# Designing a minibinder against riboflavin synthase

The target was bacterial riboflavin synthase, the enzyme that catalyses the last step of riboflavin biosynthesis.

Target sequence: MFTGIISHLGKLKKVKQSRYTFFAPKSLLKKLKKGGSIAVNGVCLTVVSLGKTTFSVDVMPETIKKTSLGDLKPGDYVNLERPVSARGLFEGHIVLGHIDQTGTIVSIRKQGNSWIFRFKAPPSVLKYLVNKGSVAINGISLTVIKTEKDSFTVGIIPHTWKKTMLHFAKPGDRVNIEVDILAKHIKKFLKG

Starting binder, 64 residues forming two helices: DLRKRVERRLLAHNVRHERRRDERVRELEAAGASDAAIRRVLAAMMAEGRKRDEEIIDEVIAAQ

Here is the predicted structure of the unmutated complex.
Amino acid sequence: MFTGIISHLGKLKKVKQSRYTFFAPKSLLKKLKKGGSIAVNGVCLTVVSLGKTTFSVDVMPETIKKTSLGDLKPGDYVNLERPVSARGLFEGHIVLGHIDQTGTIVSIRKQGNSWIFRFKAPPSVLKYLVNKGSVAINGISLTVIKTEKDSFTVGIIPHTWKKTMLHFAKPGDRVNIEVDILAKHIKKFLKG
Amino acid sequence: DLRKRVERRLLAHNVRHERRRDERVRELEAAGASDAAIRRVLAAMMAEGRKRDEEIIDEVIAAQ
Repeated sequence: MFTGIISHLGKLKKVKQSRYTFFAPKSLLKKLKKGGSIAVNGVCLTVVSLGKTTFSVDVMPETIKKTSLGDLKPGDYVNLERPVSARGLFEGHIVLGHIDQTGTIVSIRKQGNSWIFRFKAPPSVLKYLVNKGSVAINGISLTVIKTEKDSFTVGIIPHTWKKTMLHFAKPGDRVNIEVDILAKHIKKFLKG
Repeated sequence: DLRKRVERRLLAHNVRHERRRDERVRELEAAGASDAAIRRVLAAMMAEGRKRDEEIIDEVIAAQ
């Protein structure tokens, strides 16, 4: 499992059938193992091979279809996070790497030193979002500013902007959304 | 406090599951298993681990 604090950027090198190969920094690759987990834009995947500058994962056809991983082209940047270590701290929130739905970037507006991102999302996502609550976008732990009928907003501080794929994102891009799993289970419990 | 309990339980489970996967890969490689066979075993282990994540969260919430 993960925290939603992105440690590295990768870059898609190639896709052959369902096998995705990513360039990644050596500092990350040294810590990866065949059979180990890695989150790629918030999708929990299993490392199937390692090279000198790359790693590969097999992505199930359902995952390609249902996530923004299916939108990736060679050269696209992705967020990478390794699993939380035994001594790790949750600086973000609980992120399992199980995408609930995709959403779409509606707008990106700079506000002071921060950026306001607005995402269009289905009701199945929006019903679990609360103001000041957590949500994971492409594996990034973010705080909800406001929810609306068909959308929600988050604030992006300079560190997050510079260190994640959000730096390269544009309106119209599809993103992976994972709702806060604790909020989801609490809502289920309260309904009976 | 509930969030911290869930975090601790999930962390313990996921650390053990990662060690078990790592050991399983080494065992299968030593036995000469194909890459395809290893991938099938890992996929099954990952599906089982995801189920257990959900169960743990429900257990912690129910125990409050």

The site on the target included a largely nonpolar loop surface (M1, V84, A86, F90, I94, L96) with H98 nearby, a helix bearing I181, L182, H185, I186, K188 and F189, and a stretch from K33 to S37 with neighbouring strands.

Structures and binding effects were all computed, and none has been tested by experiment. Each trial added mutations to the parent sequence, meaning the best design up to that point. Mutations always refer to the binder.

## Trial 1: V6->I + E7->K

V6->I + E7->K reduced predicted target engagement relative to the parent sequence. On the first helix, I6 kept valine's contact with target I94 and also reached L182, while K7 lay against target F90 and I94 as glutamate had. Elsewhere, binder L10 lost target I94 and binder D35 lost its salt bridge to target K34. These indirect losses may have outweighed the gains, and the pair was dropped.

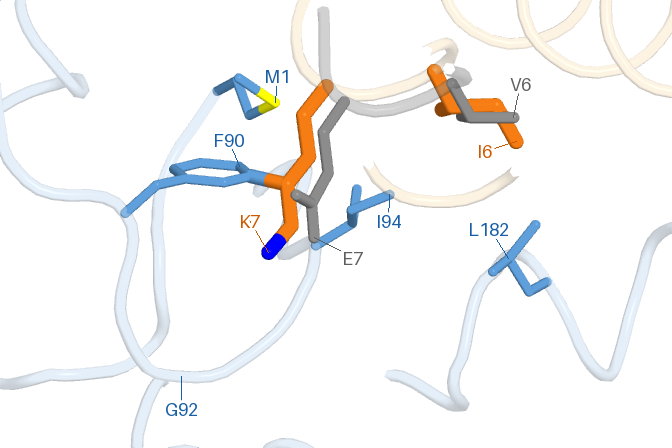
V6->I + E7->K near target F90, I94 and L182, with old side chains in gray, new ones in orange and target residues in blue. These views use one predicted model apiece and draw its polar contacts as dashes; the text goes by what most predictions agree on, which may be fewer bonds.

## Trial 2: E18->K + R50->S

With E18->K + R50->S, predicted affinity went down. E18, on the first helix, had only grazed target P83, and lysine found no lasting partner. On the second helix, S50 replaced arginine's packing against target H98 with a hydrogen bond. The small serine may have covered the ring less well, although the charge reversal at 18 could also have been responsible.

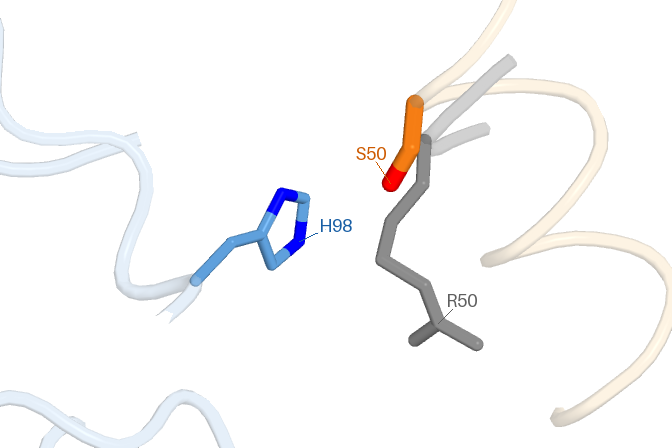
R50->S beside target H98.

## Trial 3: E7->D + E29->K

Carrying E7->D + E29->K, the binder was predicted to interact far more weakly than the parent sequence. Aspartate, one methylene shorter than glutamate, still touched target I94 but no longer F90, and binder V6 also lost I94. Near the end of the first helix, K29 removed a salt bridge to target K34 and brought a like charge toward it. Either change could have been costly.

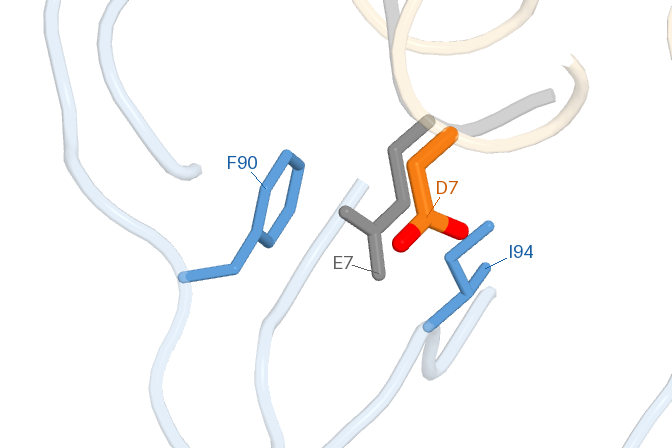
E7->D with target F90 and I94.

## Trial 4: L11->N + V15->F

Modelled engagement was reduced by L11->N + V15->F. Binder L11 had rested on target M1, V84 and A86. Asparagine kept the first two and hydrogen-bonded to the backbone of S85 and A86, while F15, a turn along, touched A86 just as valine had. Burying an amide means stripping away its water, a cost the new bonds may not have repaid.

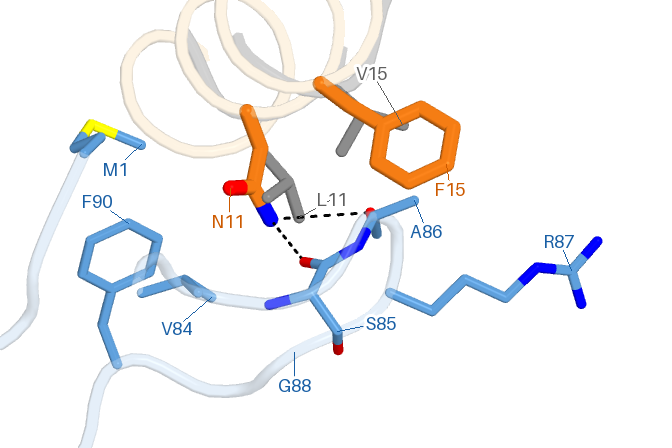
L11->N + V15->F near target M1, V84, S85 and A86.

## Trial 5: D22->I + R50->E

Predicted affinity rose sharply with D22->I + R50->E. On the first helix, D22 had formed a salt bridge with target K33, whereas isoleucine packed against both K33 and G36. Glycine leaves the backbone exposed and lysine has a long aliphatic stem, so this polar-looking stretch can suit a hydrophobic partner.

E50 kept the packing on target H98 and added a hydrogen bond, and binder E18 settled against target G36 and P83. The gain could not be divided between the mutations. Both were carried forward in the new parent sequence.

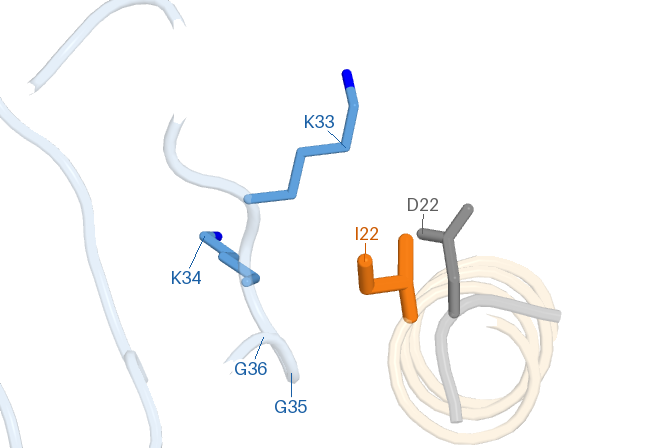
D22->I against the target stretch from K33 to G36.

## Trial 6: E54->Y + I57->V

Carrying E54->Y + I57->V, the binder formed a stronger predicted interaction than the parent sequence. E54, on the second helix, had by now only a marginal contact with target H185. Tyrosine spanned target H98, I181 and H185, while the smaller V57 preserved isoleucine's contacts with I181 and H185.

An aromatic ring offers a broad face to histidines and aliphatic groups, making Y54 the likelier contributor, though it was not tested alone. Binder L10 also shifted from target I94 to L96, and binder M46 reached target C44. This design became the parent sequence.

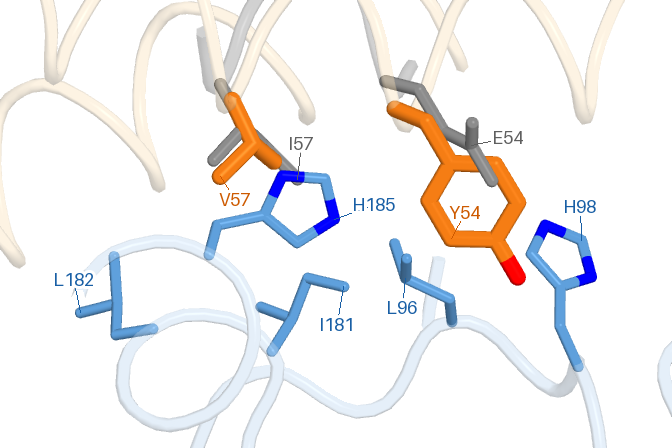
E54->Y + I57->V near target H98, I181 and H185.

## Trial 7: A43->M + E50->Q

A43->M + E50->Q left predicted engagement comparable to the parent sequence. On the second helix, methionine reached target D58 and M60, where alanine had merely brushed M60, but this brought no net benefit. Q50 packed against target H98 like glutamate, suggesting that a negative charge was not essential there. Neither mutation was kept.

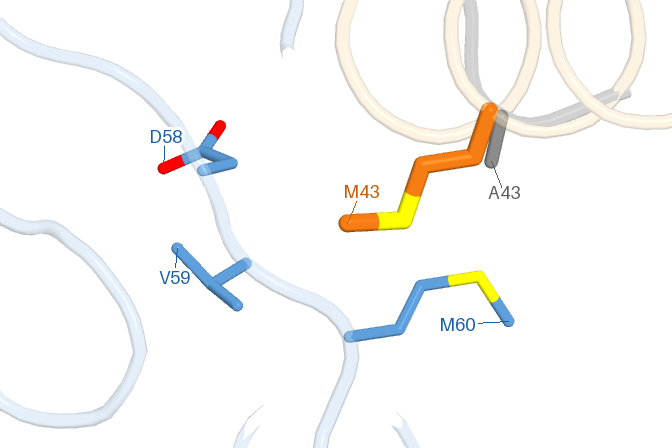
A43->M beside target D58 and M60.

## Trial 8: N14->T + L42->K

For N14->T + L42->K, computed affinity fell steeply. T14, on the first helix, exchanged packing against target M1 for a hydrogen bond to its backbone. K42, on the second, kept leucine's contact with target T46 and added V48, placing a charge against an uncharged strand surface. Binder Y54 also lost target H185, and binder I61 lost target I186. Poor solvation of the lysine and threonine's modest helix propensity were both plausible causes.

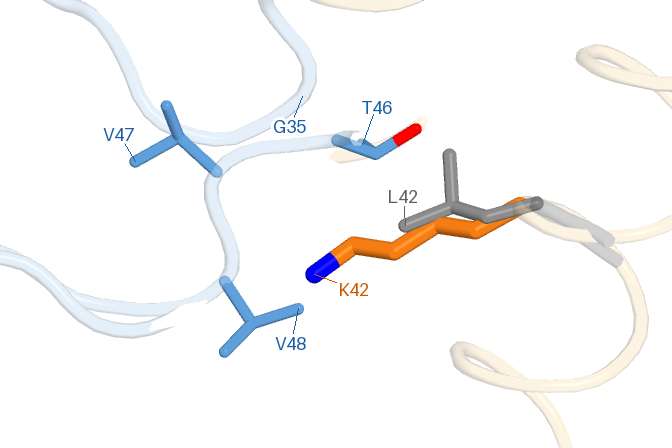
L42->K near target T46 and V48.

## Trial 9: E7->I + D58->Q

Carrying E7->I + D58->Q, the binder matched the parent sequence in predicted binding. I7 retained the contacts with target F90 and I94. Late in the second helix, binder D58 had hydrogen-bonded to target H185, formed a salt bridge with K188 and touched F189, whereas glutamine only packed on H185. Either those interactions were worth little or isoleucine compensated for them. The parent sequence was retained.

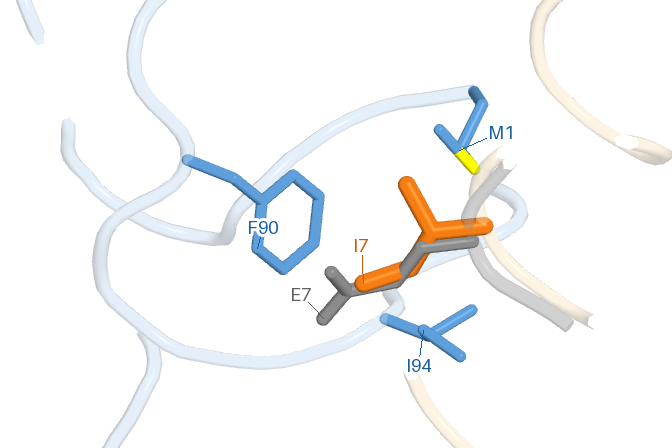
E7->I with target M1, F90 and I94.

## Trial 10: E18->D + D58->Y

E18->D + D58->Y greatly reduced predicted engagement. Binder E18 had lain against target G36 and hydrogen-bonded to the backbone of S37, and binder D58 had met target H185, K188 and F189. The variant could not be placed reliably on the target, so its contacts were unknown. Aspartate may have been too short at 18, or tyrosine too bulky at 58.

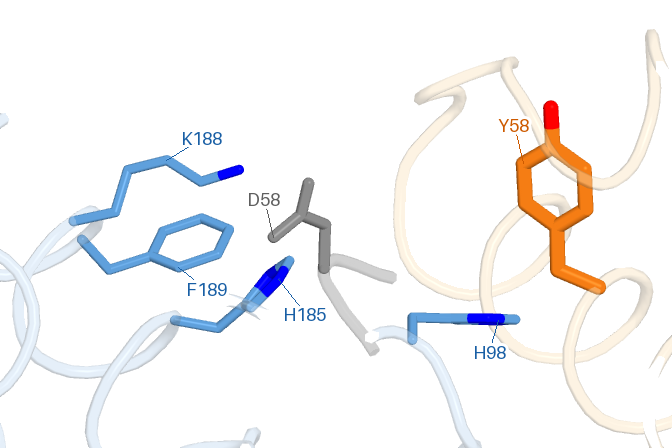
D58->Y laid onto the parent's pose, near target H185, K188 and F189.

## Trial 11: M46->Y + Y54->E

Predicted affinity dropped with M46->Y + Y54->E. Y46, on the second helix, kept methionine's packing on target C44 and added hydrogen bonds to the C44 backbone and to H98. Glutamate at 54 hydrogen-bonded to target H185 but gave up the ring's contacts with H98 and I181. Together with trial 6, this supported a preference for tyrosine at 54, although a penalty from Y46 remained possible.

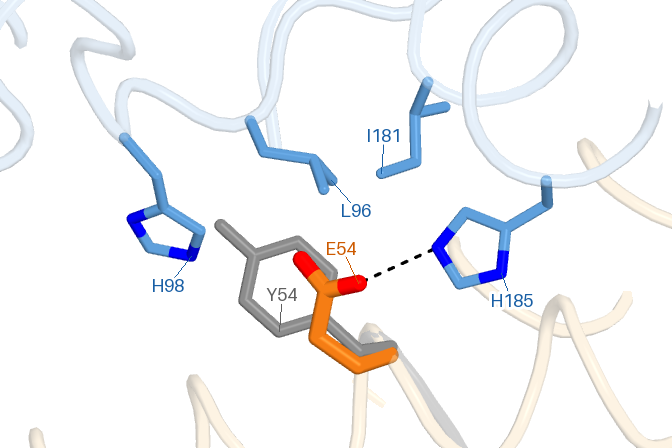
Y54->E near target H98, I181 and H185.

## Trial 12: L2->K + D53->A

Carrying L2->K + D53->A, the binder had a much weaker modelled interaction than the parent sequence. L2, at the start of the first helix, had packed on target I186. D53, on the second, had touched target L96 and hydrogen-bonded to H98. Neither replacement held a stable contact, and binder L10 and M46 lost target L96 and C44, respectively. At least one of the two original residues probably helped seat the binder.

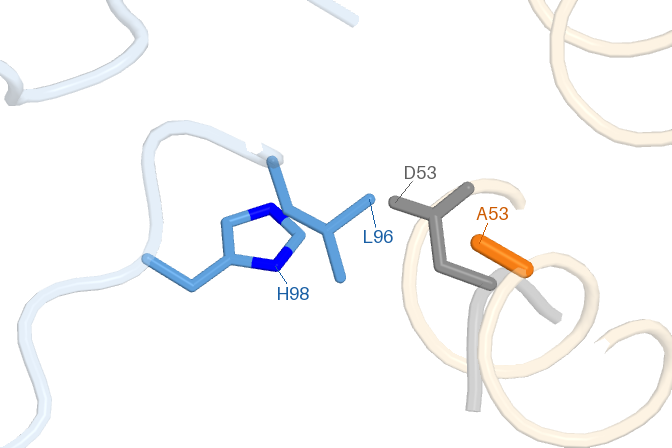
D53->A beside target L96 and H98.

## Trial 13: R26->E + D58->E

R26->E + D58->E made little difference to predicted engagement. E26, on the first helix, removed a positive charge close to target K33 but gained no regular partner. Binder E58 kept the salt bridge to target K188 and packed on H185, losing the hydrogen bond and the F189 contact. Any relief of repulsion may have been offset by lost contacts, including those of binder L2 and I61 with target I186. The pair was not kept.

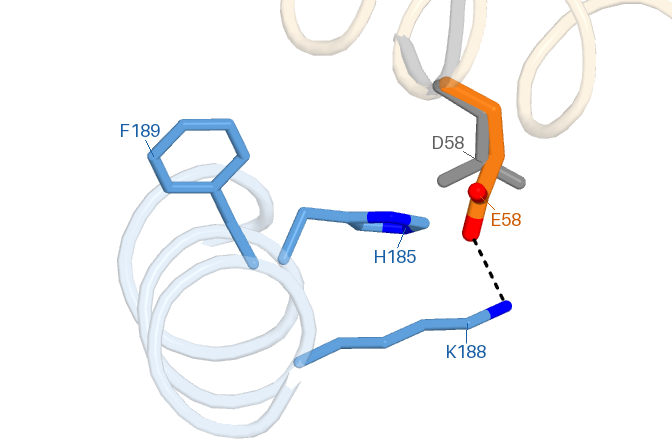
D58->E with target H185, K188 and F189.

## Trial 14: V15->L + I61->Y

With V15->L + I61->Y, predicted affinity stayed flat. L15 touched target A86 as valine had. Near the end of the second helix, Y61 added target L182 to isoleucine's contacts with H185, I186 and F189. However, binder L2, R3 and Y54 lost their contacts with target I186, D180 and H185, respectively. The larger ring seemed to gain at its neighbours' expense, and the parent sequence stood.

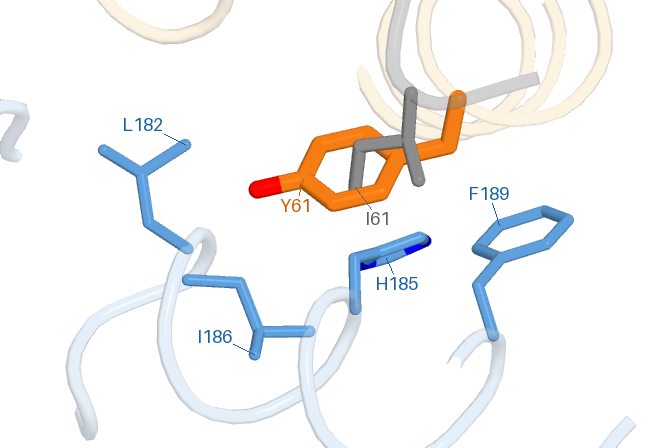
I61->Y against target L182, H185, I186 and F189.

## Trial 15: E7->M + E18->W

Carrying E7->M + E18->W, the binder was expected to bind far more weakly than the parent sequence. M7 kept target I94 but lost F90. W18 only skimmed target G35 and S37, giving up glutamate's packing on G36 and its hydrogen bond to the S37 backbone. The bulky indole may have fitted this surface poorly, though the loss at position 7 could also have mattered.

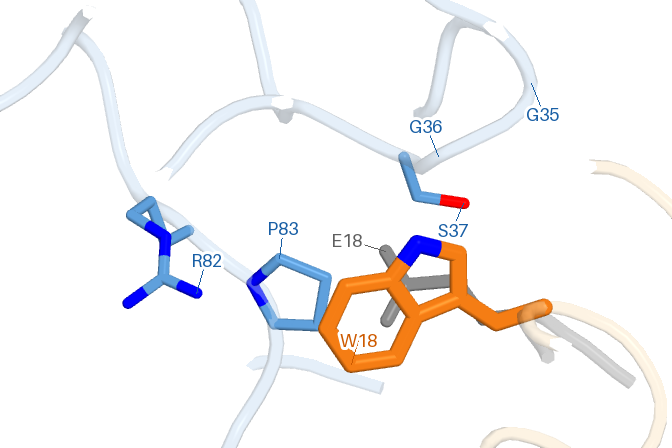
E18->W near target G35, G36 and S37.

## The final design

The best design was the one from trial 6, carrying D22->I + R50->E + E54->Y + I57->V. Its interface was modelled with confidence, and its predicted binding was far better than that of the starting binder.

Final sequence: DLRKRVERRLLAHNVRHERRRIERVRELEAAGASDAAIRRVLAAMMAEGEKRDYEIVDEVIAAQ

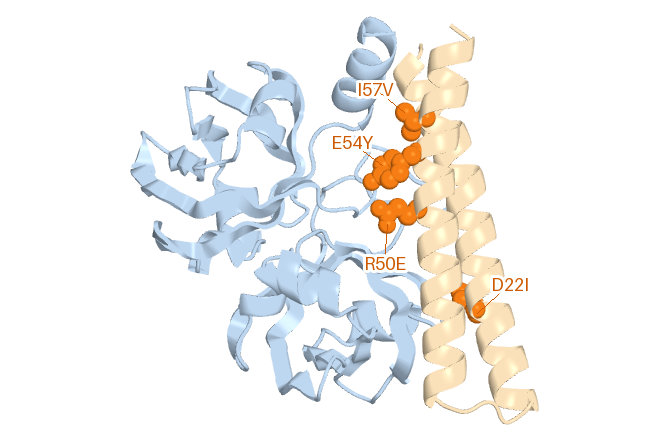
The final complex, with the target in pale blue, the binder in pale orange and side chains that differ from the start as orange spheres.

## What this target wants from a binder

Because mutations came in pairs, preferences at single positions remained inferences. On the first helix, the predictions favored nonpolar residues at 2, 6, 10 and 11 over target I186, I94, L96 and V84, and isoleucine at 22 against target K33 and G36. They favored retaining N14 on target M1, E18 at the target S37 backbone and E29 opposite target K34. Position 7 accepted glutamate or isoleucine, both reaching target F90 and I94.

On the second helix, they favored surrounding target H98 with glutamate or glutamine at 50, aspartate at 53 and tyrosine at 54, whose ring also reached target I181 and H185. Hydrophobic residues at 42 and 46 covered the target's strands, and those at 57 and 61 covered its helix. Binder position 58 tolerated aspartate, glutamate or glutamine.

The predictions argued against lysine at 2, 7, 18, 29 or 42, replacing E18 with a shorter or bulkier residue, and trading established packing for hydrogen bonds. Enlarging the side chains at 15, 43 or 61 brought no net gain in the pairs tested.